Client: My target is the bacterial toxin RelG: MAWRAELSPRALKQLSKLDKPTARRIIDYLRETASGEDPRSRGKGLTGNLAGLWRYRVGNYRIIASIEDDELLILAINIDHRSRIYR

The starting design is this nanobody: QVQLVESGGGLVQPGGSLRLSCAASGFTFQYYAMNWVRQPPGKGLEWVSGISDDGRSTTYADSVEGRFTIIRDNDKKMVYLQMTSLKTEDTAVYYCARESYEIGDDITFTLTVEGQGTQVTVSS

The two are predicted to dock like this:
Amino acid sequence: MAWRAELSPRALKQLSKLDKPTARRIIDYLRETASGEDPRSRGKGLTGNLAGLWRYRVGNYRIIASIEDDELLILAINIDHRSRIYR
Amino acid sequence: QVQLVESGGGLVQPGGSLRLSCAASGFTFQYYAMNWVRQPPGKGLEWVSGISDDGRSTTYADSVEGRFTIIRDNDKKMVYLQMTSLKTEDTAVYYCARESYEIGDDITFTLTVEGQGTQVTVSS
């Protein structure tokens, strides 16, 4: 069975706020990652409060995903800009 | 394995009330918006109501707004549909559905029905 990628409602909302070329790059990245054999061959496992989740990067954006092995599913749950100047 | 088990249906007179329940298991419930859909006799599925993953946003089909209330409990992995002022037109098998946004060439919205549903019959 092949992997598939999905977006949570939160991730979809975050994606909808991005310009179209950037959103396309993220969509294409997730589709390509799901088309491979191992969704963990890219990105990095997270620790601490986010232990058990996975992180991918596309340009200046970080994608947090839940990799559901039983469903062969990459579920993107958060999409956010890597660097922000906090005030 | 993803499971959705609906219950709480029954026979009720017009104007009556019922509360439907949906027990979810086999997936990370808190990441998913959930919905109720129904299938009237001899017809296809029609959407009834939806609730966001955190429960803060709810939506309703025009035909049920003001009469039905969708609620979720993420600790118990439950979705409910409180129905009041029931009409004969509400007669249907009711299913809860997991909301998915699948990535292919584009993003596809899908409601996945897994359970056998629960029958609601509104008859005088």

How does it sit on RelG?

Consultant: The structures and outcomes here all come from computation, with nothing measured at the bench. Numbering runs sequentially along each chain, not by an antibody scheme.

In the binder's long third loop, Tyr101 and Ile103 form backbone hydrogen bonds with target Leu7 and Ala5. Together with binder Ile107, they cover a largely hydrophobic patch that includes target Leu7, Leu12, Ile27 and Leu30. Binder Tyr31 and Tyr32 rest on target Leu75, and binder Arg98 forms a salt bridge with target Glu71.

Client: What happens if the binder changes tyrosine 101 to phenylalanine, isoleucine 103 to arginine and isoleucine 107 to proline?

Consultant: That variant ranks far lower than the start. It cannot be placed reliably, so its contacts are unknown. A charge and a proline plausibly disrupt the loop's hydrophobic packing, but no single change can be blamed.

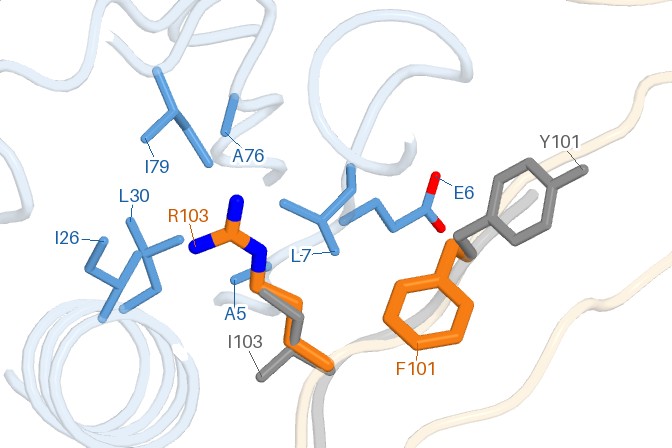
Tyrosine 101 to phenylalanine and isoleucine 103 to arginine, laid onto the starting pose, with old side chains gray, new ones orange and target residues, including Ala5, Leu7 and Leu30, blue. Only one of the repeated predictions is pictured each time, with dashes for its possible hydrogen bonds; some don't hold up in repeat predictions, and the text doesn't count them.

Client: And tyrosine 31 to phenylalanine with isoleucine 103 to glutamine?

Consultant: It is predicted to bind far more weakly, again with no dependable pose. Binder Ile103 lies against target Ala5, Leu7 and Leu30, a surface probably ill suited to a polar amide, though the other change may contribute.

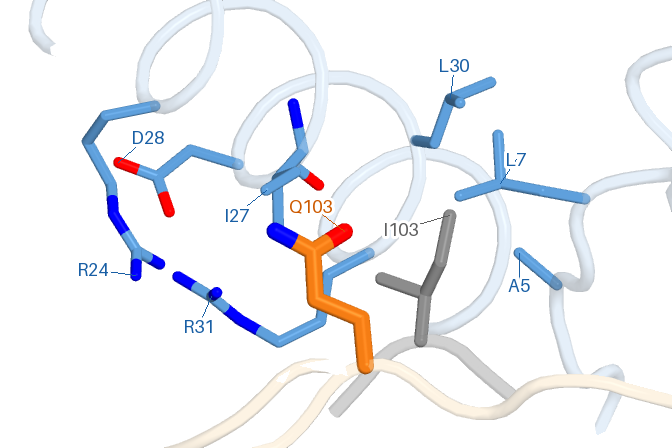
Isoleucine 103 to glutamine, laid onto the starting pose near target Ala5, Leu7 and Leu30.

Client: What about glutamate 102 to arginine?

Consultant: This ranks higher and becomes the current lead. Binder Glu102 sits close to target Glu6, putting two negative charges together. Arginine packs against target Glu6 and Arg4, and relief of that repulsion is the likely benefit.

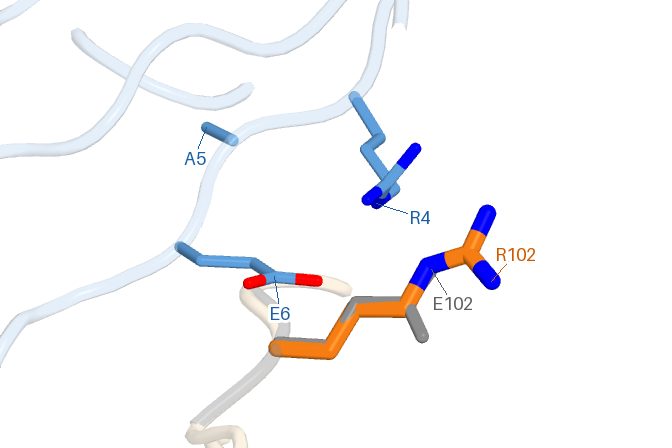
Glutamate 102 to arginine, beside target Arg4, Ala5 and Glu6.

Client: How do tyrosine 31 to threonine, alanine 33 to serine and isoleucine 103 to proline fare?

Consultant: They come out far behind the current lead in the prediction. Proline has no amide hydrogen, and binder Pro103 loses the backbone bond to target Ala5 along with packing on Leu7 and Leu30. Binder Thr31 keeps target Ile77 but gives up Ser66 and Leu75. New contacts, including binder Ser33 on target Pro9, apparently cannot compensate.

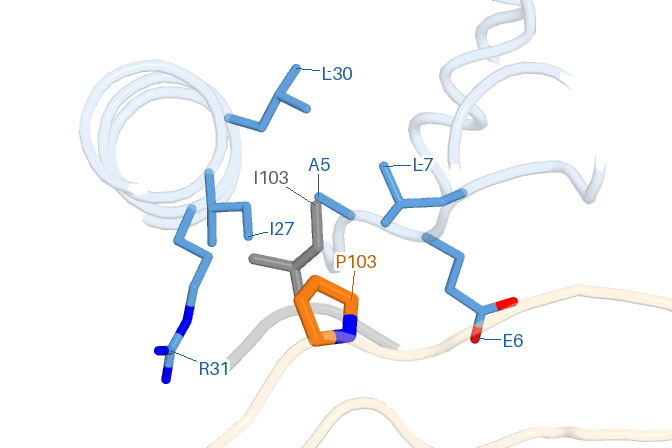
Isoleucine 103 to proline, among target Ala5, Leu7, Ile27 and Leu30.

Client: Take tyrosine 101 to lysine with glycine 104 to aspartate.

Consultant: The pair is computed to be unfavorable. Binder Lys101 keeps the backbone bond to target Leu7 but no longer covers Pro9, while binder Asp104 loses glycine's backbone hydrogen bond to target Arg31. Either loss could matter.

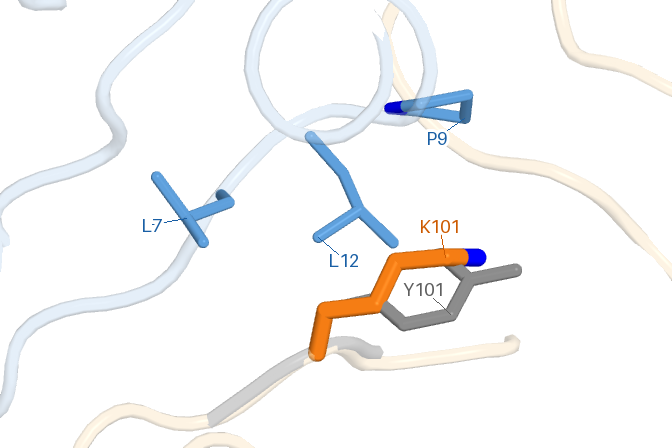
Tyrosine 101 to lysine, near target Leu7, Pro9 and Leu12.

Client: What of arginine 98 to tyrosine and glycine 104 to alanine?

Consultant: This variant ranks lower. Binder Ala104 preserves the bond to target Arg31, whereas binder Tyr98 makes no lasting contact. The lost salt bridge to target Glu71 is a plausible cause, although alanine's added methyl may also cost something.

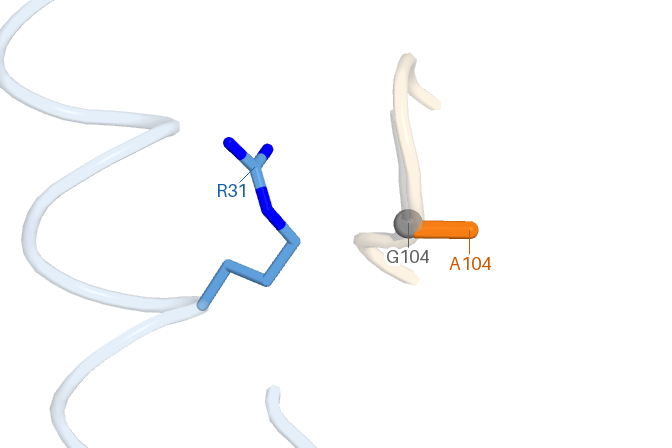
Glycine 104 to alanine, next to target Arg31.

Client: And tyrosine 32 to arginine with arginine 102 to tyrosine?

Consultant: They come out about level in the prediction, so the current lead stays. Binder Arg32 trades packing on target Leu75 for a salt bridge with Glu6, though near the like-charged Arg4. Binder Tyr102 touches only target Arg4. An arginine near target Glu6 may serve from either position.

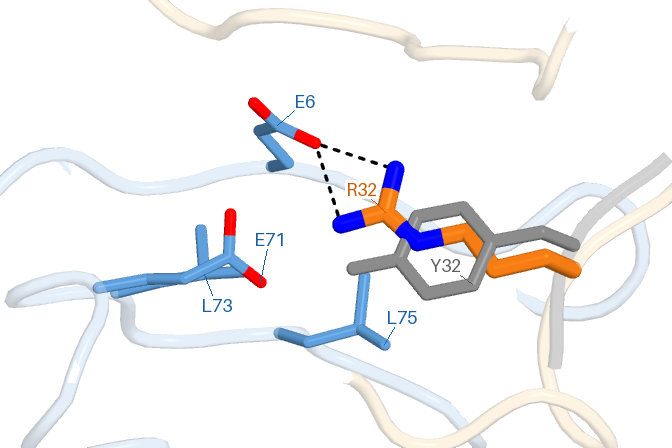
Tyrosine 32 to arginine, near target Glu6, Glu71 and Leu75.

Client: What does tyrosine 101 to phenylalanine do alone?

Consultant: The variant is predicted to bind more weakly. Binder Phe101 retains the backbone bond and still covers target Pro9 and Leu12, but stops packing against Leu7. Only a hydroxyl is removed, which suggests that it helps seat the ring.

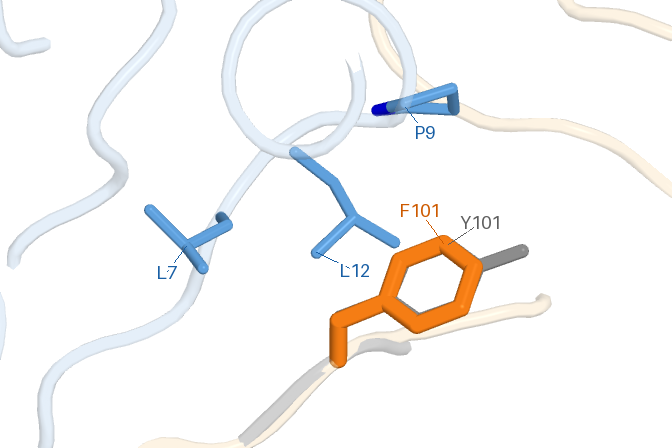
Tyrosine 101 to phenylalanine, with target Leu7, Pro9 and Leu12.

Client: Consider arginine 98 to histidine, arginine 102 to leucine and isoleucine 103 to leucine.

Consultant: Together they rank far lower. Binder His98 loses the bridge to target Glu71, and binder Leu102 keeps its packing but lacks a charge. Binder Leu103 no longer reaches target Arg31, while binder Ile107 comes away from target Leu7 and Ile27. Several losses probably add up.

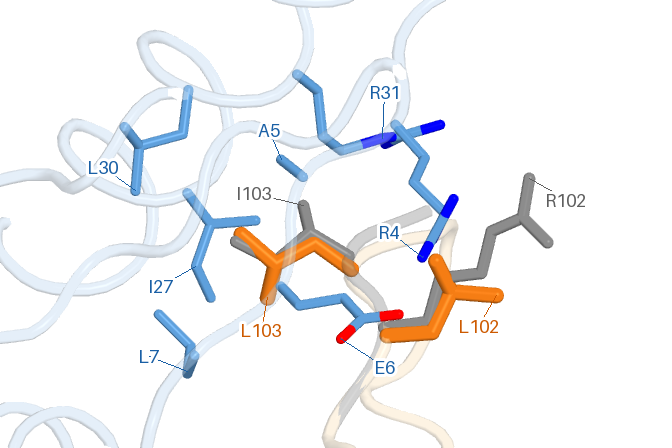
Isoleucine 103 to leucine and arginine 102 to leucine, near target Arg4, Glu6, Leu7 and Leu30.

Client: How about phenylalanine 27 to asparagine and aspartate 105 to threonine?

Consultant: Predicted binding is essentially unchanged, and neither is kept. Binder position 27 only grazes the target with either residue. Binder position 105 bonds to target Arg24 through its backbone, which threonine supplies too.

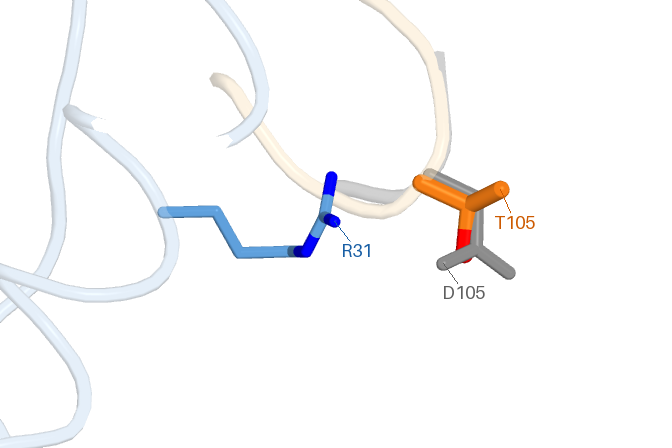
Aspartate 105 to threonine, shown with target Arg31.

Client: And arginine 98 to leucine with arginine 102 to histidine?

Consultant: That comes out behind in the prediction. Binder Leu98 cannot pair with target Glu71, and binder His102 only brushes target Ala5 and Glu6. Binder Asp53 and Asp54 gain salt bridges to target Arg10, seemingly too little to offset this.

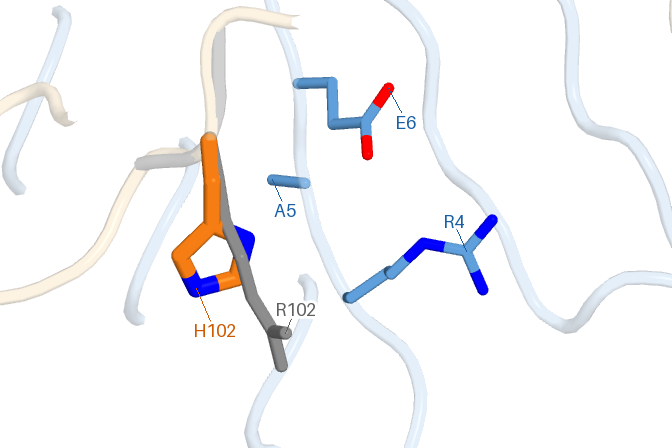
Arginine 102 to histidine, beside target Arg4, Ala5 and Glu6.

Client: What follows from tyrosine 31 to serine and glycine 104 to aspartate?

Consultant: They are computed to be strongly unfavorable. Serine seems too small to replace a ring spread over target Ser66, Leu75 and Ile77. Binder Asp104 again loses the backbone bond to target Arg31, and forms no salt bridge despite the opposite charge.

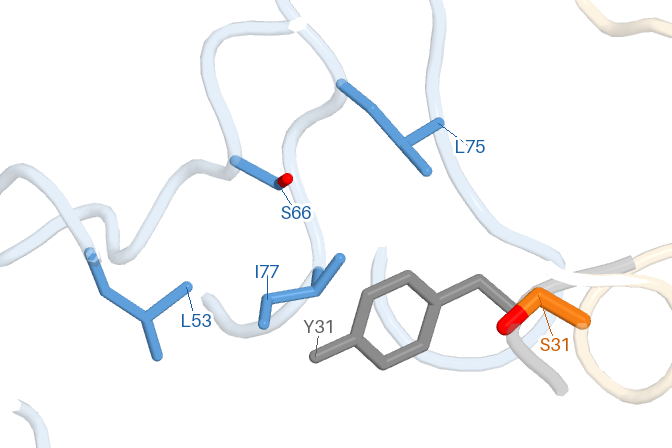
Tyrosine 31 to serine, near target Ser66, Leu75 and Ile77.

Client: What about tyrosine 101 to arginine with glycine 104 to proline?

Consultant: It ranks far lower. No trustworthy pose emerges, so contacts cannot explain it. Removing the ring from target Pro9 and Leu12 while stiffening the binder's loop could spoil the fit.

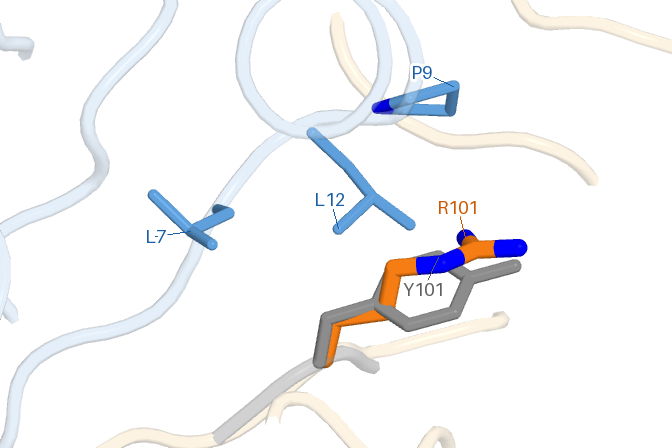
Tyrosine 101 to arginine, with target Leu7, Pro9 and Leu12.

Client: And glycine 104 to lysine plus isoleucine 107 to leucine?

Consultant: This variant is predicted to bind more weakly. Binder Lys104 keeps the bond to target Arg31. Binder Leu107 holds target Leu7 and Leu12 but loses Ile27, hinting that side-chain branching matters, though lysine may share the cost.

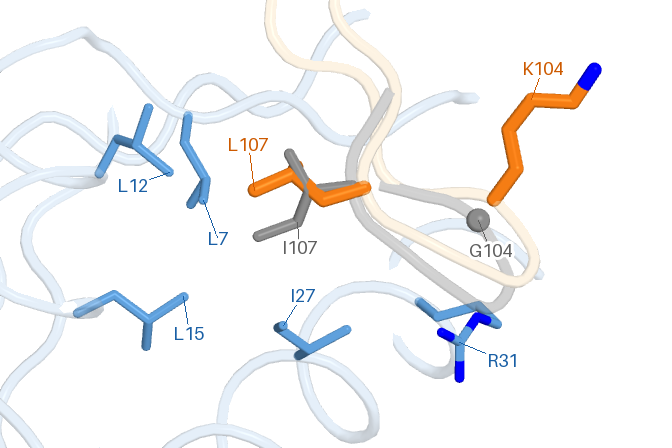
Isoleucine 107 to leucine and glycine 104 to lysine, near target Leu7, Leu12, Ile27 and Arg31.

Client: Take threonine 28 to serine, alanine 33 to isoleucine and threonine 112 to aspartate.

Consultant: The variant comes out ahead in the prediction, and all three join Arg102 in the current lead. Binder Ile33 packs against target Pro9, which alanine scarcely reaches, and binder Ile103 gains contact with target Glu6. Binder Ser28 keeps the hydrogen bond to target Glu68, while binder Asp112 makes no stable contact. Added hydrophobic packing is a plausible explanation, but no variant isolates it.

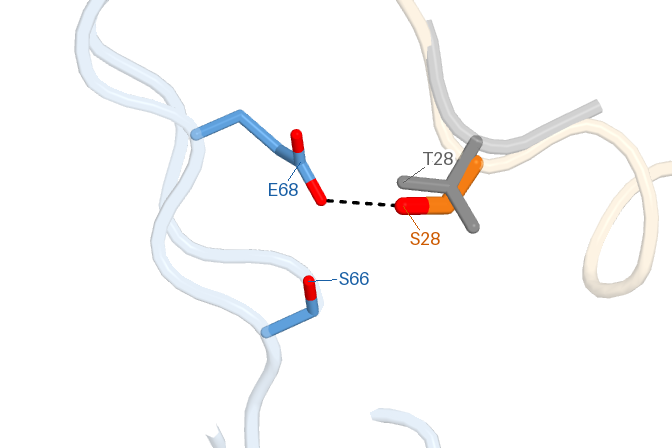
Threonine 28 to serine, beside target Ser66 and Glu68.

Client: How do tyrosine 32 to histidine and phenylalanine 109 to lysine fare?

Consultant: This variant is predicted to bind more tightly and becomes the current lead. The contacts do not readily explain why. Binder His32 only skims target Glu6 and Leu75, giving up tyrosine's packing, and binder position 109 has no steady partner before or after. Binder Asp53 does gain contact with target Pro9.

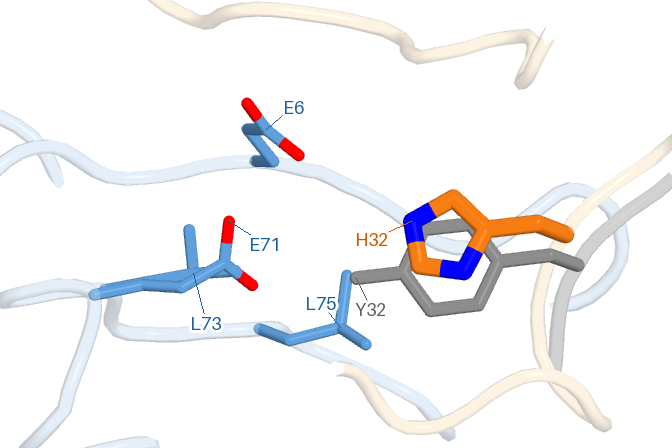
Tyrosine 32 to histidine, near target Glu6, Glu71 and Leu75.

Client: What of histidine 32 to arginine, arginine 102 to glutamate and aspartate 112 to threonine?

Consultant: They rank about the same, leaving the current lead in place. Binder Glu102 brings negative charge back beside target Glu6, but binder Arg32 forms a salt bridge with that same residue. The effects may cancel. Binder position 112 still has no regular contact.

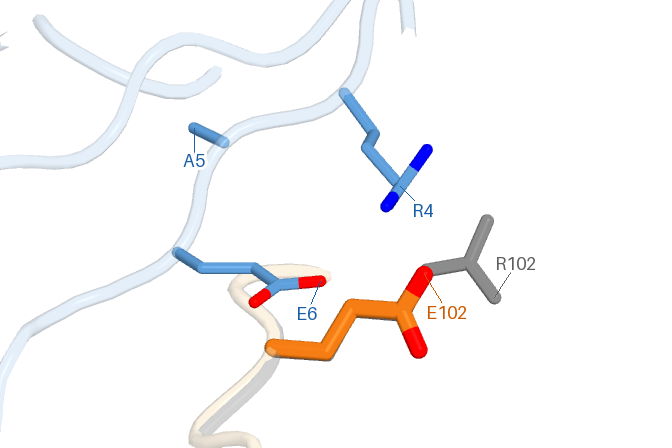
Arginine 102 to glutamate, beside target Arg4, Ala5 and Glu6.

Client: Consider serine 100 to arginine, isoleucine 103 to tryptophan and glycine 104 to glutamate.

Consultant: The combination is computed to be highly unfavorable. Binder Trp103 lies on target Ile27 and Arg31, losing the backbone bond to Ala5 and packing on Leu7 and Leu30, perhaps because it is too bulky. Binder Arg100 gains salt bridges to target Glu6 and Glu71, and binder Glu104 keeps its backbone bond, yet neither rescues the variant.

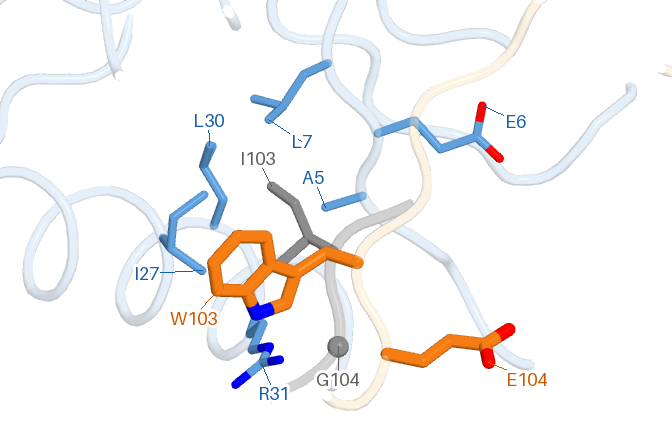
Isoleucine 103 to tryptophan and glycine 104 to glutamate, near target Ala5, Ile27, Leu30 and Arg31.

Client: And isoleucine 33 to alanine, isoleucine 107 to phenylalanine and lysine 109 to tryptophan?

Consultant: That falls far behind in the prediction. Binder Ala33 hardly reaches target Pro9, and binder Phe107 keeps target Leu7 but loses Leu12 and Ile27. Binder Trp109 adds no lasting contact. Thinner hydrophobic packing at two sites is the likely reason.

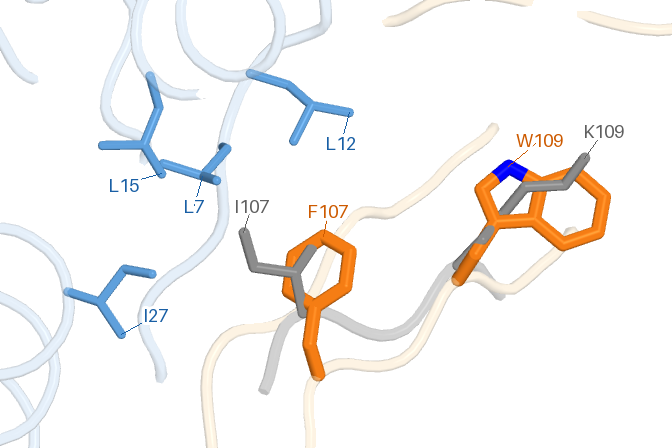
Isoleucine 107 to phenylalanine and lysine 109 to tryptophan, with target Leu7, Leu12, Leu15 and Ile27.

Client: Which design ranks highest overall?

Consultant: The one carrying Ser28, His32, Ile33, Arg102, Lys109 and Asp112. It ranks far above the start, and its interface is predicted with confidence. Its sequence is: QVQLVESGGGLVQPGGSLRLSCAASGFSFQYHIMNWVRQPPGKGLEWVSGISDDGRSTTYADSVEGRFTIIRDNDKKMVYLQMTSLKTEDTAVYYCARESYRIGDDITKTLDVEGQGTQVTVSS

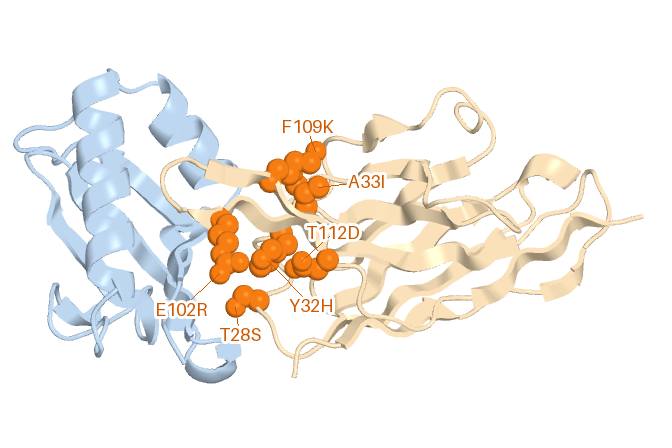
The whole final complex, with the target pale blue, the binder pale orange and side chains that differ from the start as orange spheres.

Client: So what does RelG want from a binder?

Consultant: The predictions favor a loop that pairs its backbone with target Ala5 and Leu7 and fits the adjoining hydrophobic patch. That means binder Tyr101, preferred even to phenylalanine, and isoleucines at 103 and 107. Every variant replacing either isoleucine, or binder Gly104, ranks lower, though always alongside other changes.

Around that core, they favor binder Tyr31 over target Leu75 and Ile77, a hydrophobic side chain at binder 33 against target Pro9, and binder Arg98 paired with target Glu71. Serine or threonine at binder 28 can bond to target Glu68. Near target Glu6, they prefer arginine to an uncompensated glutamate at binder 102.

They weigh against prolines in the long loop, polar or bulky residues at binder 103, and small ones at binder 31. In these predictions, extra salt bridges do not make up for lost backbone pairing and hydrophobic fit.